Changing a nanobody against small, acid-soluble spore protein I

The target is small, acid-soluble spore protein I from Domibacillus, or possibly one domain of it, and the binder is a 126-residue nanobody.

Target sequence: MNLRNAIIQNLHGQNENQLSATIQDAVAQGEEKTLPGLGVMFELFWKNSQNDEKQVVLQKMASALQS

Starting nanobody: QVQLQESGGGLVQAGGSLRLSCAASERLSRRATMGWFRQGPGKEREFAAAISRSSGLTYYADSVKGRFTISRDNDKNTVYLQMNSLKPDDTAVYYCAAAEKFSFTAEQFAEDVKYWGQGTQVTVSS

Predicted structure:
Amino acid sequence: MNLRNAIIQNLHGQNENQLSATIQDAVAQGEEKTLPGLGVMFELFWKNSQNDEKQVVLQKMASALQS
Amino acid sequence: QVQLQESGGGLVQAGGSLRLSCAASERLSRRATMGWFRQGPGKEREFAAAISRSSGLTYYADSVKGRFTISRDNDKNTVYLQMNSLKPDDTAVYYCAAAEKFSFTAEQFAEDVKYWGQGTQVTVSS
């Protein structure tokens, strides 16, 4: 099973509170090996979001990258 | 040094249930992962289930999904494995395992395991 599919399988069925906690743990861990999981989660958000939701995220990311 | 102590193993008939417990002798890091591996007769040790201490993220090997449930009691530094609908193929020594890190996958968890229990025998008769 490839890494993308393993991560999706393990996240399957999580509700919003569980996903929030998972993101917090992965971000706080701060290691290279947690980046693919965060990437898969971002991809799920991106594919399932409307343009206005994406723009809010892009504005925050662009702002963070200007510092 | 953290010690992991398993309990709850035994002999059970096929279709039956068992609940394993694993207590850590000290509090693990906030983002620790605890879980279970098993090794059947003549087989390699394989991942069974894991749970993140902080987030509660759980994941399972395909062979046990739907039949096994992992849970935790963080106040007691303990994880539990509820094993239902047991089959002869579930016969194995079950090892508690812990990593002081968060993991998204069984492979990542396995790479990071720092503490192993001594194992508890589960035997499922046909």

The site is mostly helical. It combines nonpolar target residues (Ile7, Leu11, Ala21, Ala26, Met41), polar ones (Asn10, Thr22, Gln24, Gln29) and charged ones (Asp25, Lys33), with Gln14 and Glu31 in loops. The nanobody meets it mainly through its binding loops: CDR1 (Arg31), CDR2 (positions in the fifties) and CDR3 (positions just past 100). Numbering runs sequentially along each chain and follows no antibody scheme.

Every structure and every statement about binding here comes from computation, not experiment. Each mutant is built on and compared with the current lead, which at first is the starting nanobody. Changes always refer to the nanobody.

Mutant 1. S54L and S55K replace neighboring CDR2 serines that both hydrogen-bond to the target's Asp25, with Ser55 also resting against target Ala21. The mutant is predicted to bind far worse. Leu54 finds no lasting contact, and Lys55 only grazes target Gln18. The nanobody's Arg53 gains a salt bridge to Asp25, but its Ser52 loses a hydrogen bond there. Dismantling the serine network probably causes the drop, though neither change can be blamed alone.

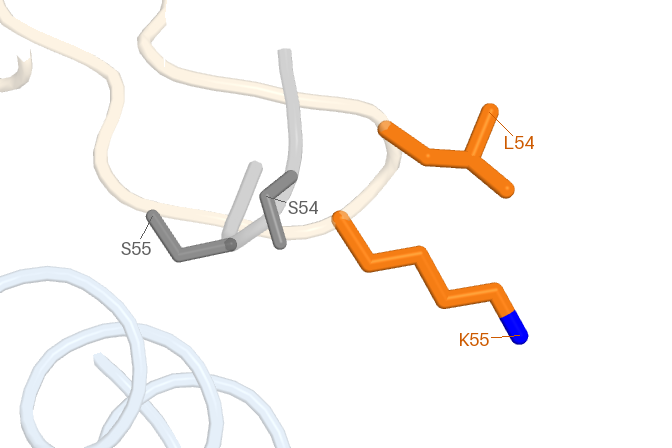
S54L and S55K, with the old binder laid onto the new pose and no target residue near enough to draw; close-ups show old side chains in gray, new ones in orange and target residues in blue. In every panel, a dashed line is a polar contact in that particular model; the text counts only contacts that most of the models share.

Mutant 2. S54Y exchanges Ser54 and its hydrogen bond to the target's Asp25 for an aromatic side chain. This ranks higher and becomes the current lead. Tyr54 lies against target Ala21, Gln24 and Asp25 and hydrogen-bonds to Gln24. A broad ring with a polar tip seems to suit this partly polar helix surface, enough to offset losing the bonds from nanobody Ser52 and Ser54 to Asp25.

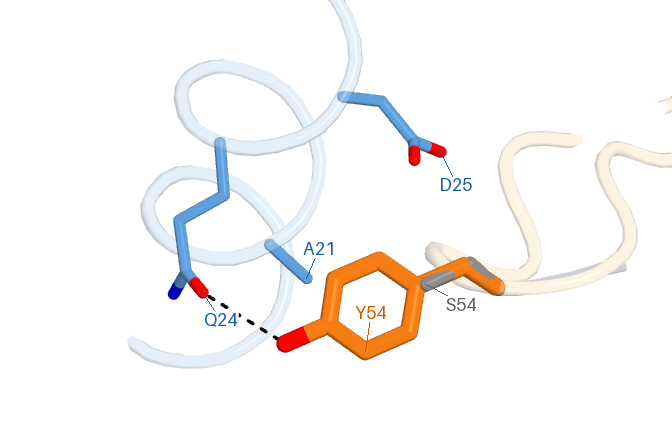
S54Y with target Ala21, Gln24 and Asp25.

Mutant 3. S55V removes a hydroxyl that bonds to the target's Asp25, while F102Y adds one to the CDR3 ring that touches target Asp25 and Ala26. The predicted effect is strongly negative. No reliable bound arrangement emerges, so there are no new contacts to interpret, and this pair alone cannot tell us which change matters.

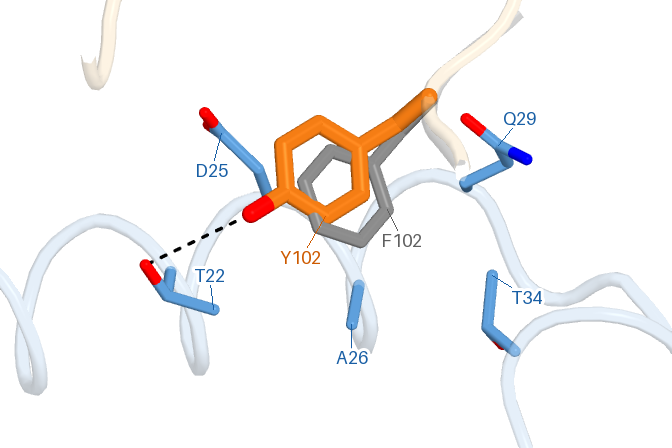
F102Y with target Thr22, Asp25, Ala26, Gln29 and Thr34.

Mutant 4. F102Y now appears by itself. The original Phe102 sits against the target's Asp25 and Ala26, and its backbone hydrogen-bonds to Gln29. The mutant ranks far lower, again without a trustworthy model of the complex. One added hydroxyl is therefore enough to upset the prediction, perhaps because the ring occupies a snug space with no room at its tip.

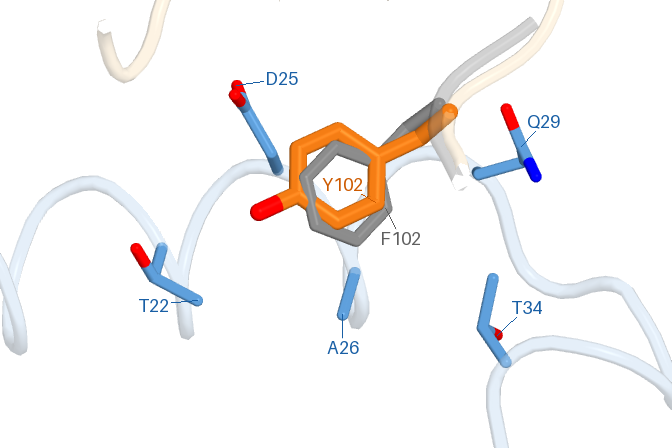
F102Y amid target Thr22, Asp25, Ala26, Gln29 and Thr34.

Mutant 5. F102W puts a larger ring system at that same spot against the target's Asp25 and Ala26. Predicted binding is much worse. Trp102 keeps the backbone bond to Gln29, reaches target Thr22 and Thr34, and hydrogen-bonds to Asp25. Elsewhere, however, nanobody Tyr54 loses its packing against Gln24, Phe104 leaves Thr22, and Glu111 loses its salt bridge to Lys33. The extra bulk probably displaces its neighbors, so local gains can mislead.

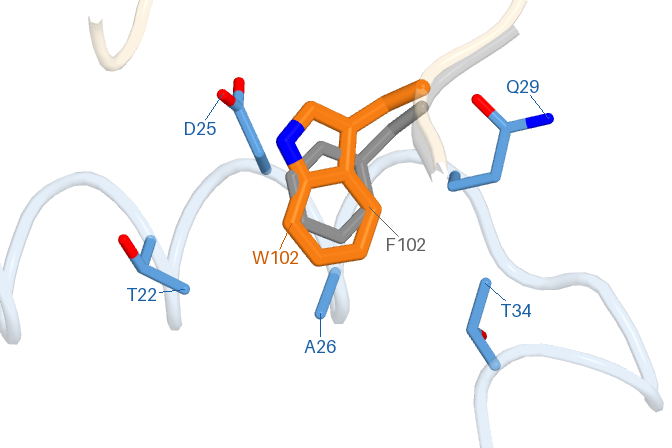
F102W with target Thr22, Asp25, Ala26, Gln29 and Thr34.

Mutant 6. Y54R and S55T alter the CDR2 pair covering the target's Ala21, Gln24 and Asp25. The result ranks far below the current lead. Arg54 preserves the tyrosine's contacts and adds a salt bridge to Asp25, but Thr55 keeps only the contact with Ala21, losing the serine's hydrogen bonds. Nanobody Asp62 also lets go of target Gln9, and Lys101 approaches the like-charged target Lys33. Threonine's branch may spoil the bonding geometry, although the changes are not separated.

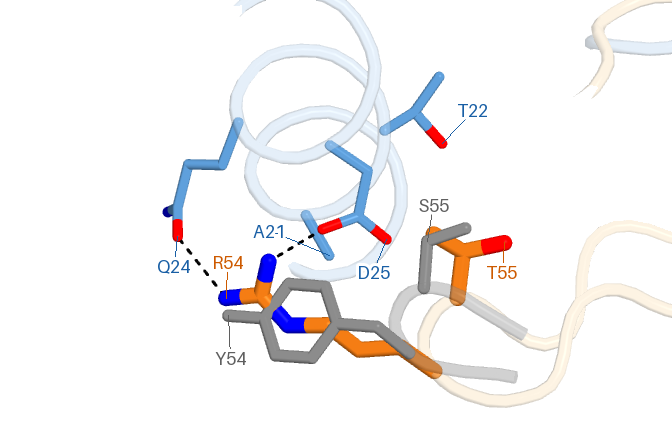
Y54R and S55T with target Ala21, Thr22, Gln24 and Asp25.

Mutant 7. Y54L substitutes a purely aliphatic side chain for the tyrosine that spans the target's Ala21, Gln24 and Asp25. It is predicted to bind much worse. Leu54 touches only Asp25 and cannot replace the hydrogen bond to Gln24. Hydrophobicity alone is evidently insufficient here, and the tyrosine's reach and polar tip probably both count.

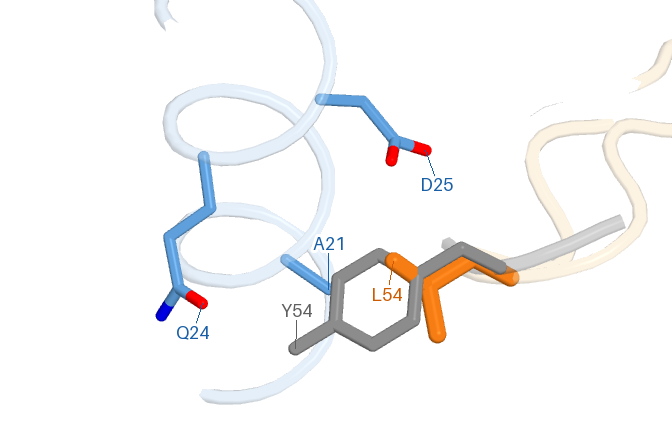
Y54L with target Ala21, Gln24 and Asp25.

Mutant 8. F104L and E111W both fall in CDR3. Phe104 nestles among the target's Ile7, Thr22, Ala26, Thr34, Gly37 and Met41, with a backbone bond to Asn10, while Glu111 forms a salt bridge with target Lys33. The predicted effect is strongly negative, and the complex cannot be modelled with confidence. Leucine may underfill the largely nonpolar pocket, and tryptophan cannot supply the charge pair, but their shares of the loss are unknown.

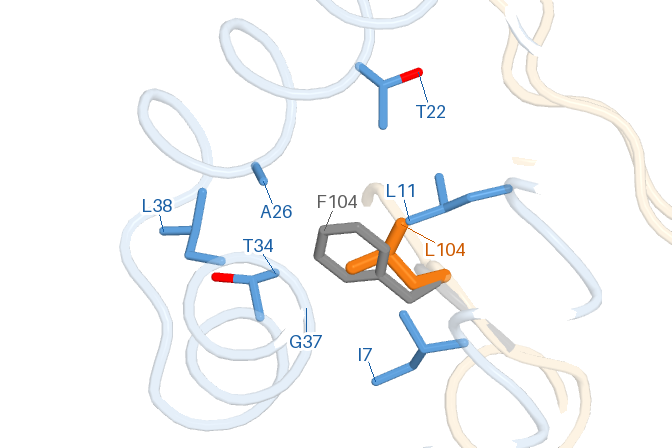
F104L with target Ile7, Leu11, Thr22, Ala26, Thr34, Gly37 and Leu38.

Mutant 9. L57F enlarges a CDR2 residue that only brushes the target's Asn10, Leu11, Gln14 and Thr22. The mutant is predicted to bind better and takes over as the current lead, carrying S54Y with it. Phe57 makes firm contact with Asn10, Leu11 and Gln14. The ring likely fills space that leucine leaves open, and it does so without costing any contact elsewhere.

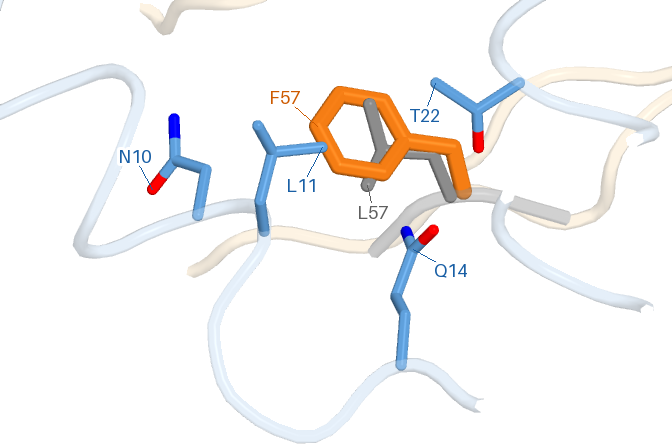
L57F with target Asn10, Leu11, Gln14 and Thr22.

Mutant 10. D112N neutralizes a CDR3 aspartate that forms a salt bridge with the target's Lys33. The ranking is essentially unchanged, so the current lead stays. Asn112 has no persistent partner, and nanobody Phe104 loses contact with target Thr22. The salt bridge appears dispensable, possibly because nanobody Glu111 still pairs with the same lysine.

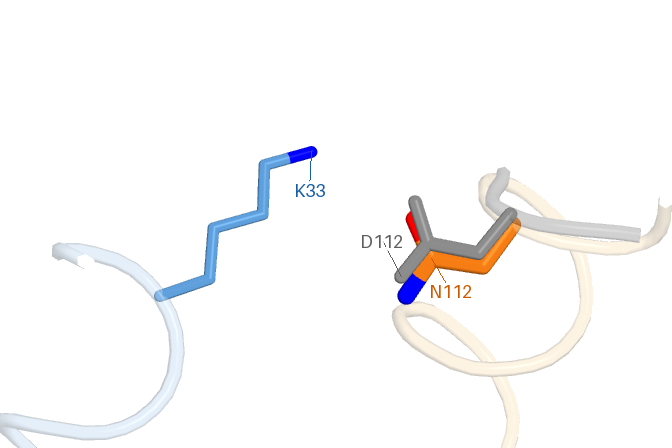
D112N with target Lys33.

Mutant 11. R31Y replaces the CDR1 arginine that lies against the target's Asp25 and Ala28 and forms a salt bridge with Asp25. This mutant ranks much lower. Tyr31 touches Ala28 and Gln29 but no longer engages Asp25. Nanobody Tyr54 also slips off Ala21, and Lys101 off Gln29. The charge pair may help hold neighboring loops in position, a job that ring packing does not take over.

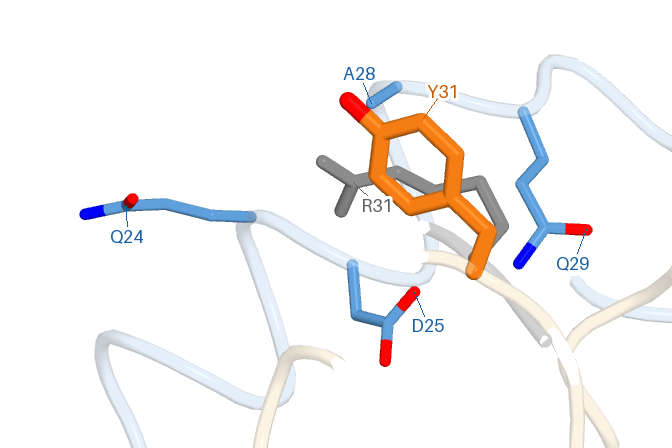
R31Y with target Gln24, Asp25, Ala28 and Gln29.

Mutant 12. F104H acts alone on the ring lodged among the target's Ile7, Ala26, Gly37 and Met41, between Thr22 and Thr34. Binding is predicted to be far worse, and no dependable placement is found. Histidine is aromatic but smaller and more polar, so it probably fills the pocket poorly and buries nitrogens without partners. Underfilling would also fit the earlier mutant with leucine here.

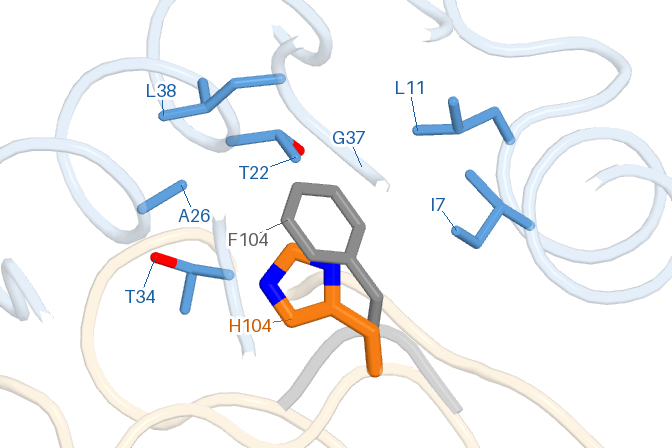
F104H laid onto the earlier design's pose, with target Ile7, Leu11, Thr22, Ala26, Thr34, Gly37 and Leu38.

Mutant 13. S55V is now tested singly. Ser55 touches the target's Ala21 and hydrogen-bonds to Asp25 through both backbone and side chain. The predicted effect is sharply negative, with no credible model of the bound state. Valine lacks the hydroxyl and branches close to the backbone. Since the threonine mutant keeps a hydroxyl yet loses these bonds, small size probably matters as well as polarity.

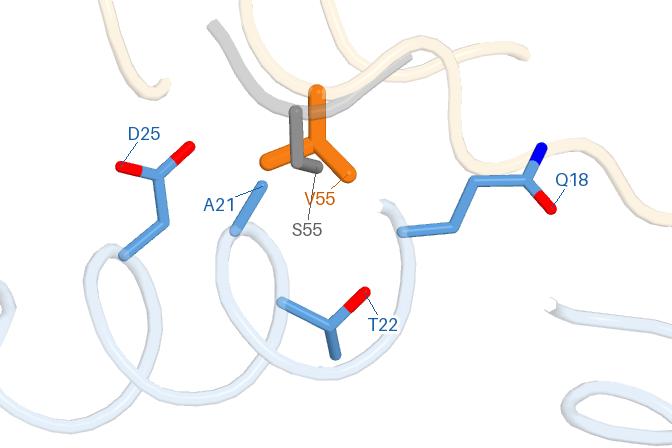
S55V with target Gln18, Ala21, Thr22 and Asp25.

Mutant 14. R31I puts a shorter, nonpolar residue in place of the arginine that reaches the target's Asp25 and Ala28. It falls far lower in the ranking. Ile31 makes no sustained contact, nanobody Tyr54 loses its packing against Ala21 and Gln24, and Lys101 again leaves Gln29. Similar losses after two quite different replacements suggest that arginine's length and positive charge support this side of the interface.

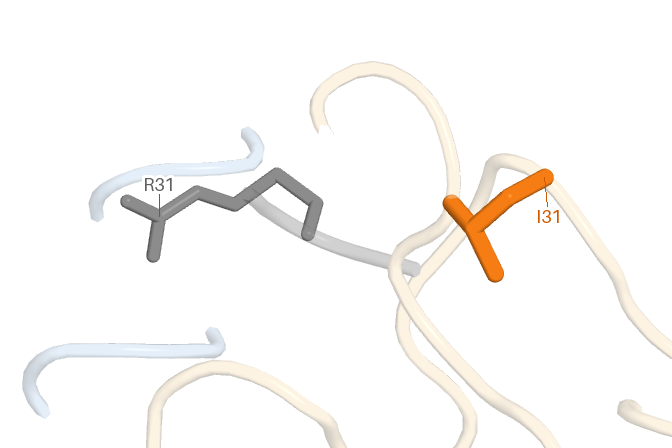
R31I, with the old binder laid onto the new pose and no target residue near enough to draw.

Mutant 15. F57H changes the ring resting on the target's Asn10, Leu11 and Gln14, and E111Y removes a salt bridge to target Lys33. Together they are predicted to bind much worse, and the binder's placement is too uncertain to read. Histidine may be too polar beside Leu11, or the lost charge may matter. Both mutants that alter Glu111 fare badly, but each carries another change, so its importance remains unresolved.

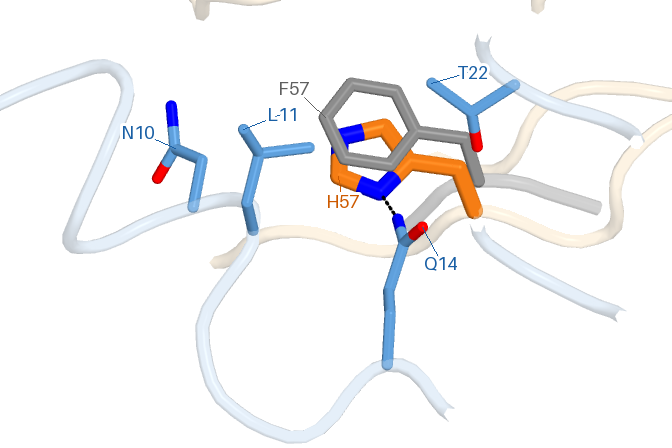
F57H with target Asn10, Leu11, Gln14 and Thr22.

Mutant 16. S55H enlarges the serine bonded to the target's Asp25, and T105M lengthens a CDR3 residue that skims target Leu3, Ala6, Ile7 and Asn10. The pair ranks far lower. His55 still bonds to Asp25, touches Ala21 and Thr22, and makes a backbone bond to Gln14, while Met105 meets Leu3 and Ala6. Nanobody Arg30 gains a salt bridge to Asp25, but Tyr54 abandons Gln24 and Arg31 leaves Ala28. The bulkier histidine may shift CDR2, though methionine's role is not isolated.

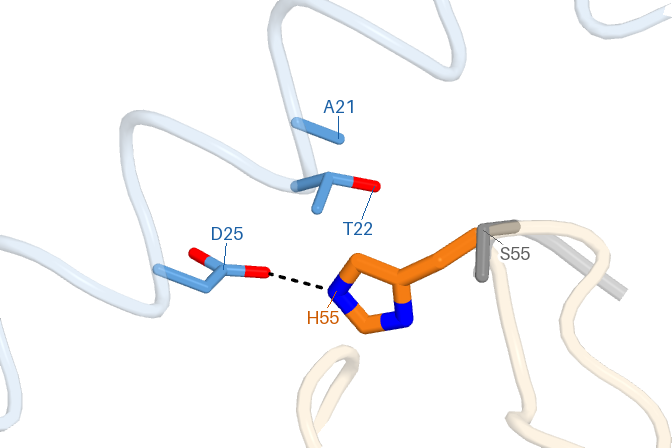
S55H with target Ala21, Thr22 and Asp25, the old binder laid onto the new pose.

Mutant 17. T58S trims a CDR2 residue that lightly touches the target's Asn10, and T105I replaces the threonine at the edge of target Leu3, Ala6, Ile7 and Asn10. The predicted effect is positive, and both changes join the current lead. Ser58 still only grazes Asn10, whereas Ile105 settles against Ala6 and Ile7. Nanobody Phe57 and Phe102 gain contact with target Thr22 as Phe104 loses it. Added nonpolar packing is a plausible explanation, but neither change is tested alone.

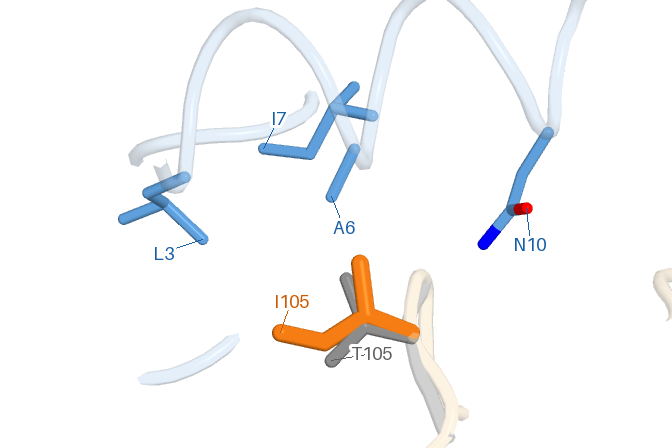
T105I with target Leu3, Ala6, Ile7 and Asn10.

Mutant 18. Y54H shrinks the ring that covers the target's Ala21, Gln24 and Asp25 and bonds to Gln24. This is predicted to bind worse. His54 keeps Ala21 and Asp25, but its hydrogen bond goes to Asp25 and it misses Gln24. Nanobody Arg31 loses its salt bridge, Phe57 leaves Thr22, and Lys101 and Asp112 approach like charges on the target. The shorter ring may compete with Arg31 for the aspartate.

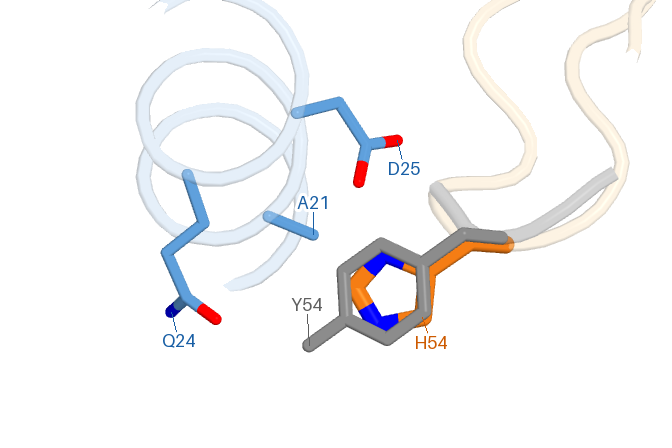
Y54H with target Ala21, Gln24 and Asp25.

Mutant 19. Y54S restores the starting serine in place of the tyrosine lying across the target's Ala21, Gln24 and Asp25. The reversion ranks lower. Ser54 scarcely reaches Asp25, and although nanobody Ser55 moves snugly against that residue, the tyrosine's coverage is gone. Its broad contact thus still appears useful after the later changes.

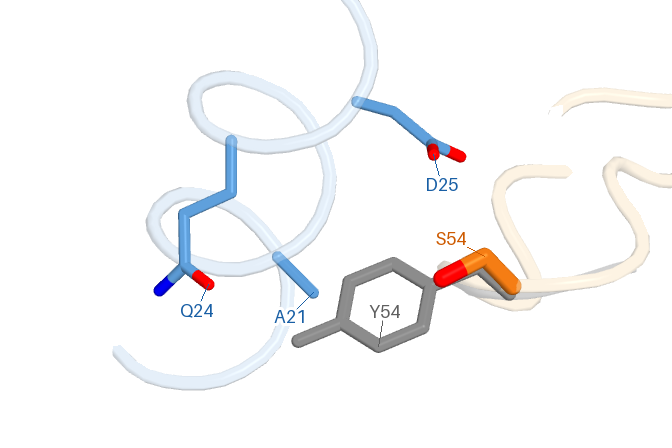
Y54S with target Ala21, Gln24 and Asp25.

The best design overall is mutant 17, which carries S54Y, L57F, T58S and T105I. It is predicted to bind far better than the starting nanobody, and its interface is modelled with confidence.

Final nanobody: QVQLQESGGGLVQAGGSLRLSCAASERLSRRATMGWFRQGPGKEREFAAAISRYSGFSYYADSVKGRFTISRDNDKNTVYLQMNSLKPDDTAVYYCAAAEKFSFIAEQFAEDVKYWGQGTQVTVSS

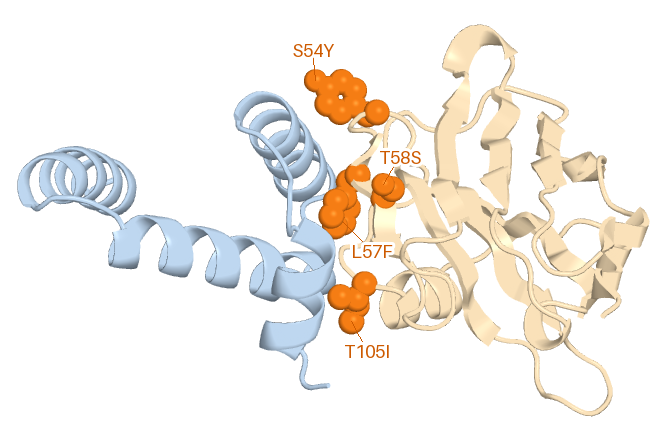
The whole final complex, with the target in pale blue, the binder in pale orange and side chains that differ from the start as orange spheres.

What does this target want from a binder? Around its Asp25, the predictions favor a long, positive arginine at nanobody position 31 and a small, hydrogen-bonding serine at 55. Beside them, tyrosine at 54 covers the helix and reaches target Gln24. In CDR3 they favor phenylalanine at both 102, against target Ala26, and 104, in the pocket lined by Ile7, Gly37 and Met41.

Where the starting contacts are loose, the predictions favor fuller nonpolar packing: phenylalanine at 57 against target Leu11 and, less certainly, isoleucine at 105 against Ala6 and Ile7. Near the target's Lys33, the charge at nanobody position 112 seems optional, while keeping Glu111 is the cautious choice.

The predictions argue against enlarging the residues at 55 or 102, putting a smaller or more polar side chain at 104, replacing the tyrosine at 54, or removing the charge at 31. They also disfavor new contacts that come at the cost of established ones around the target's Gln24 and Asp25.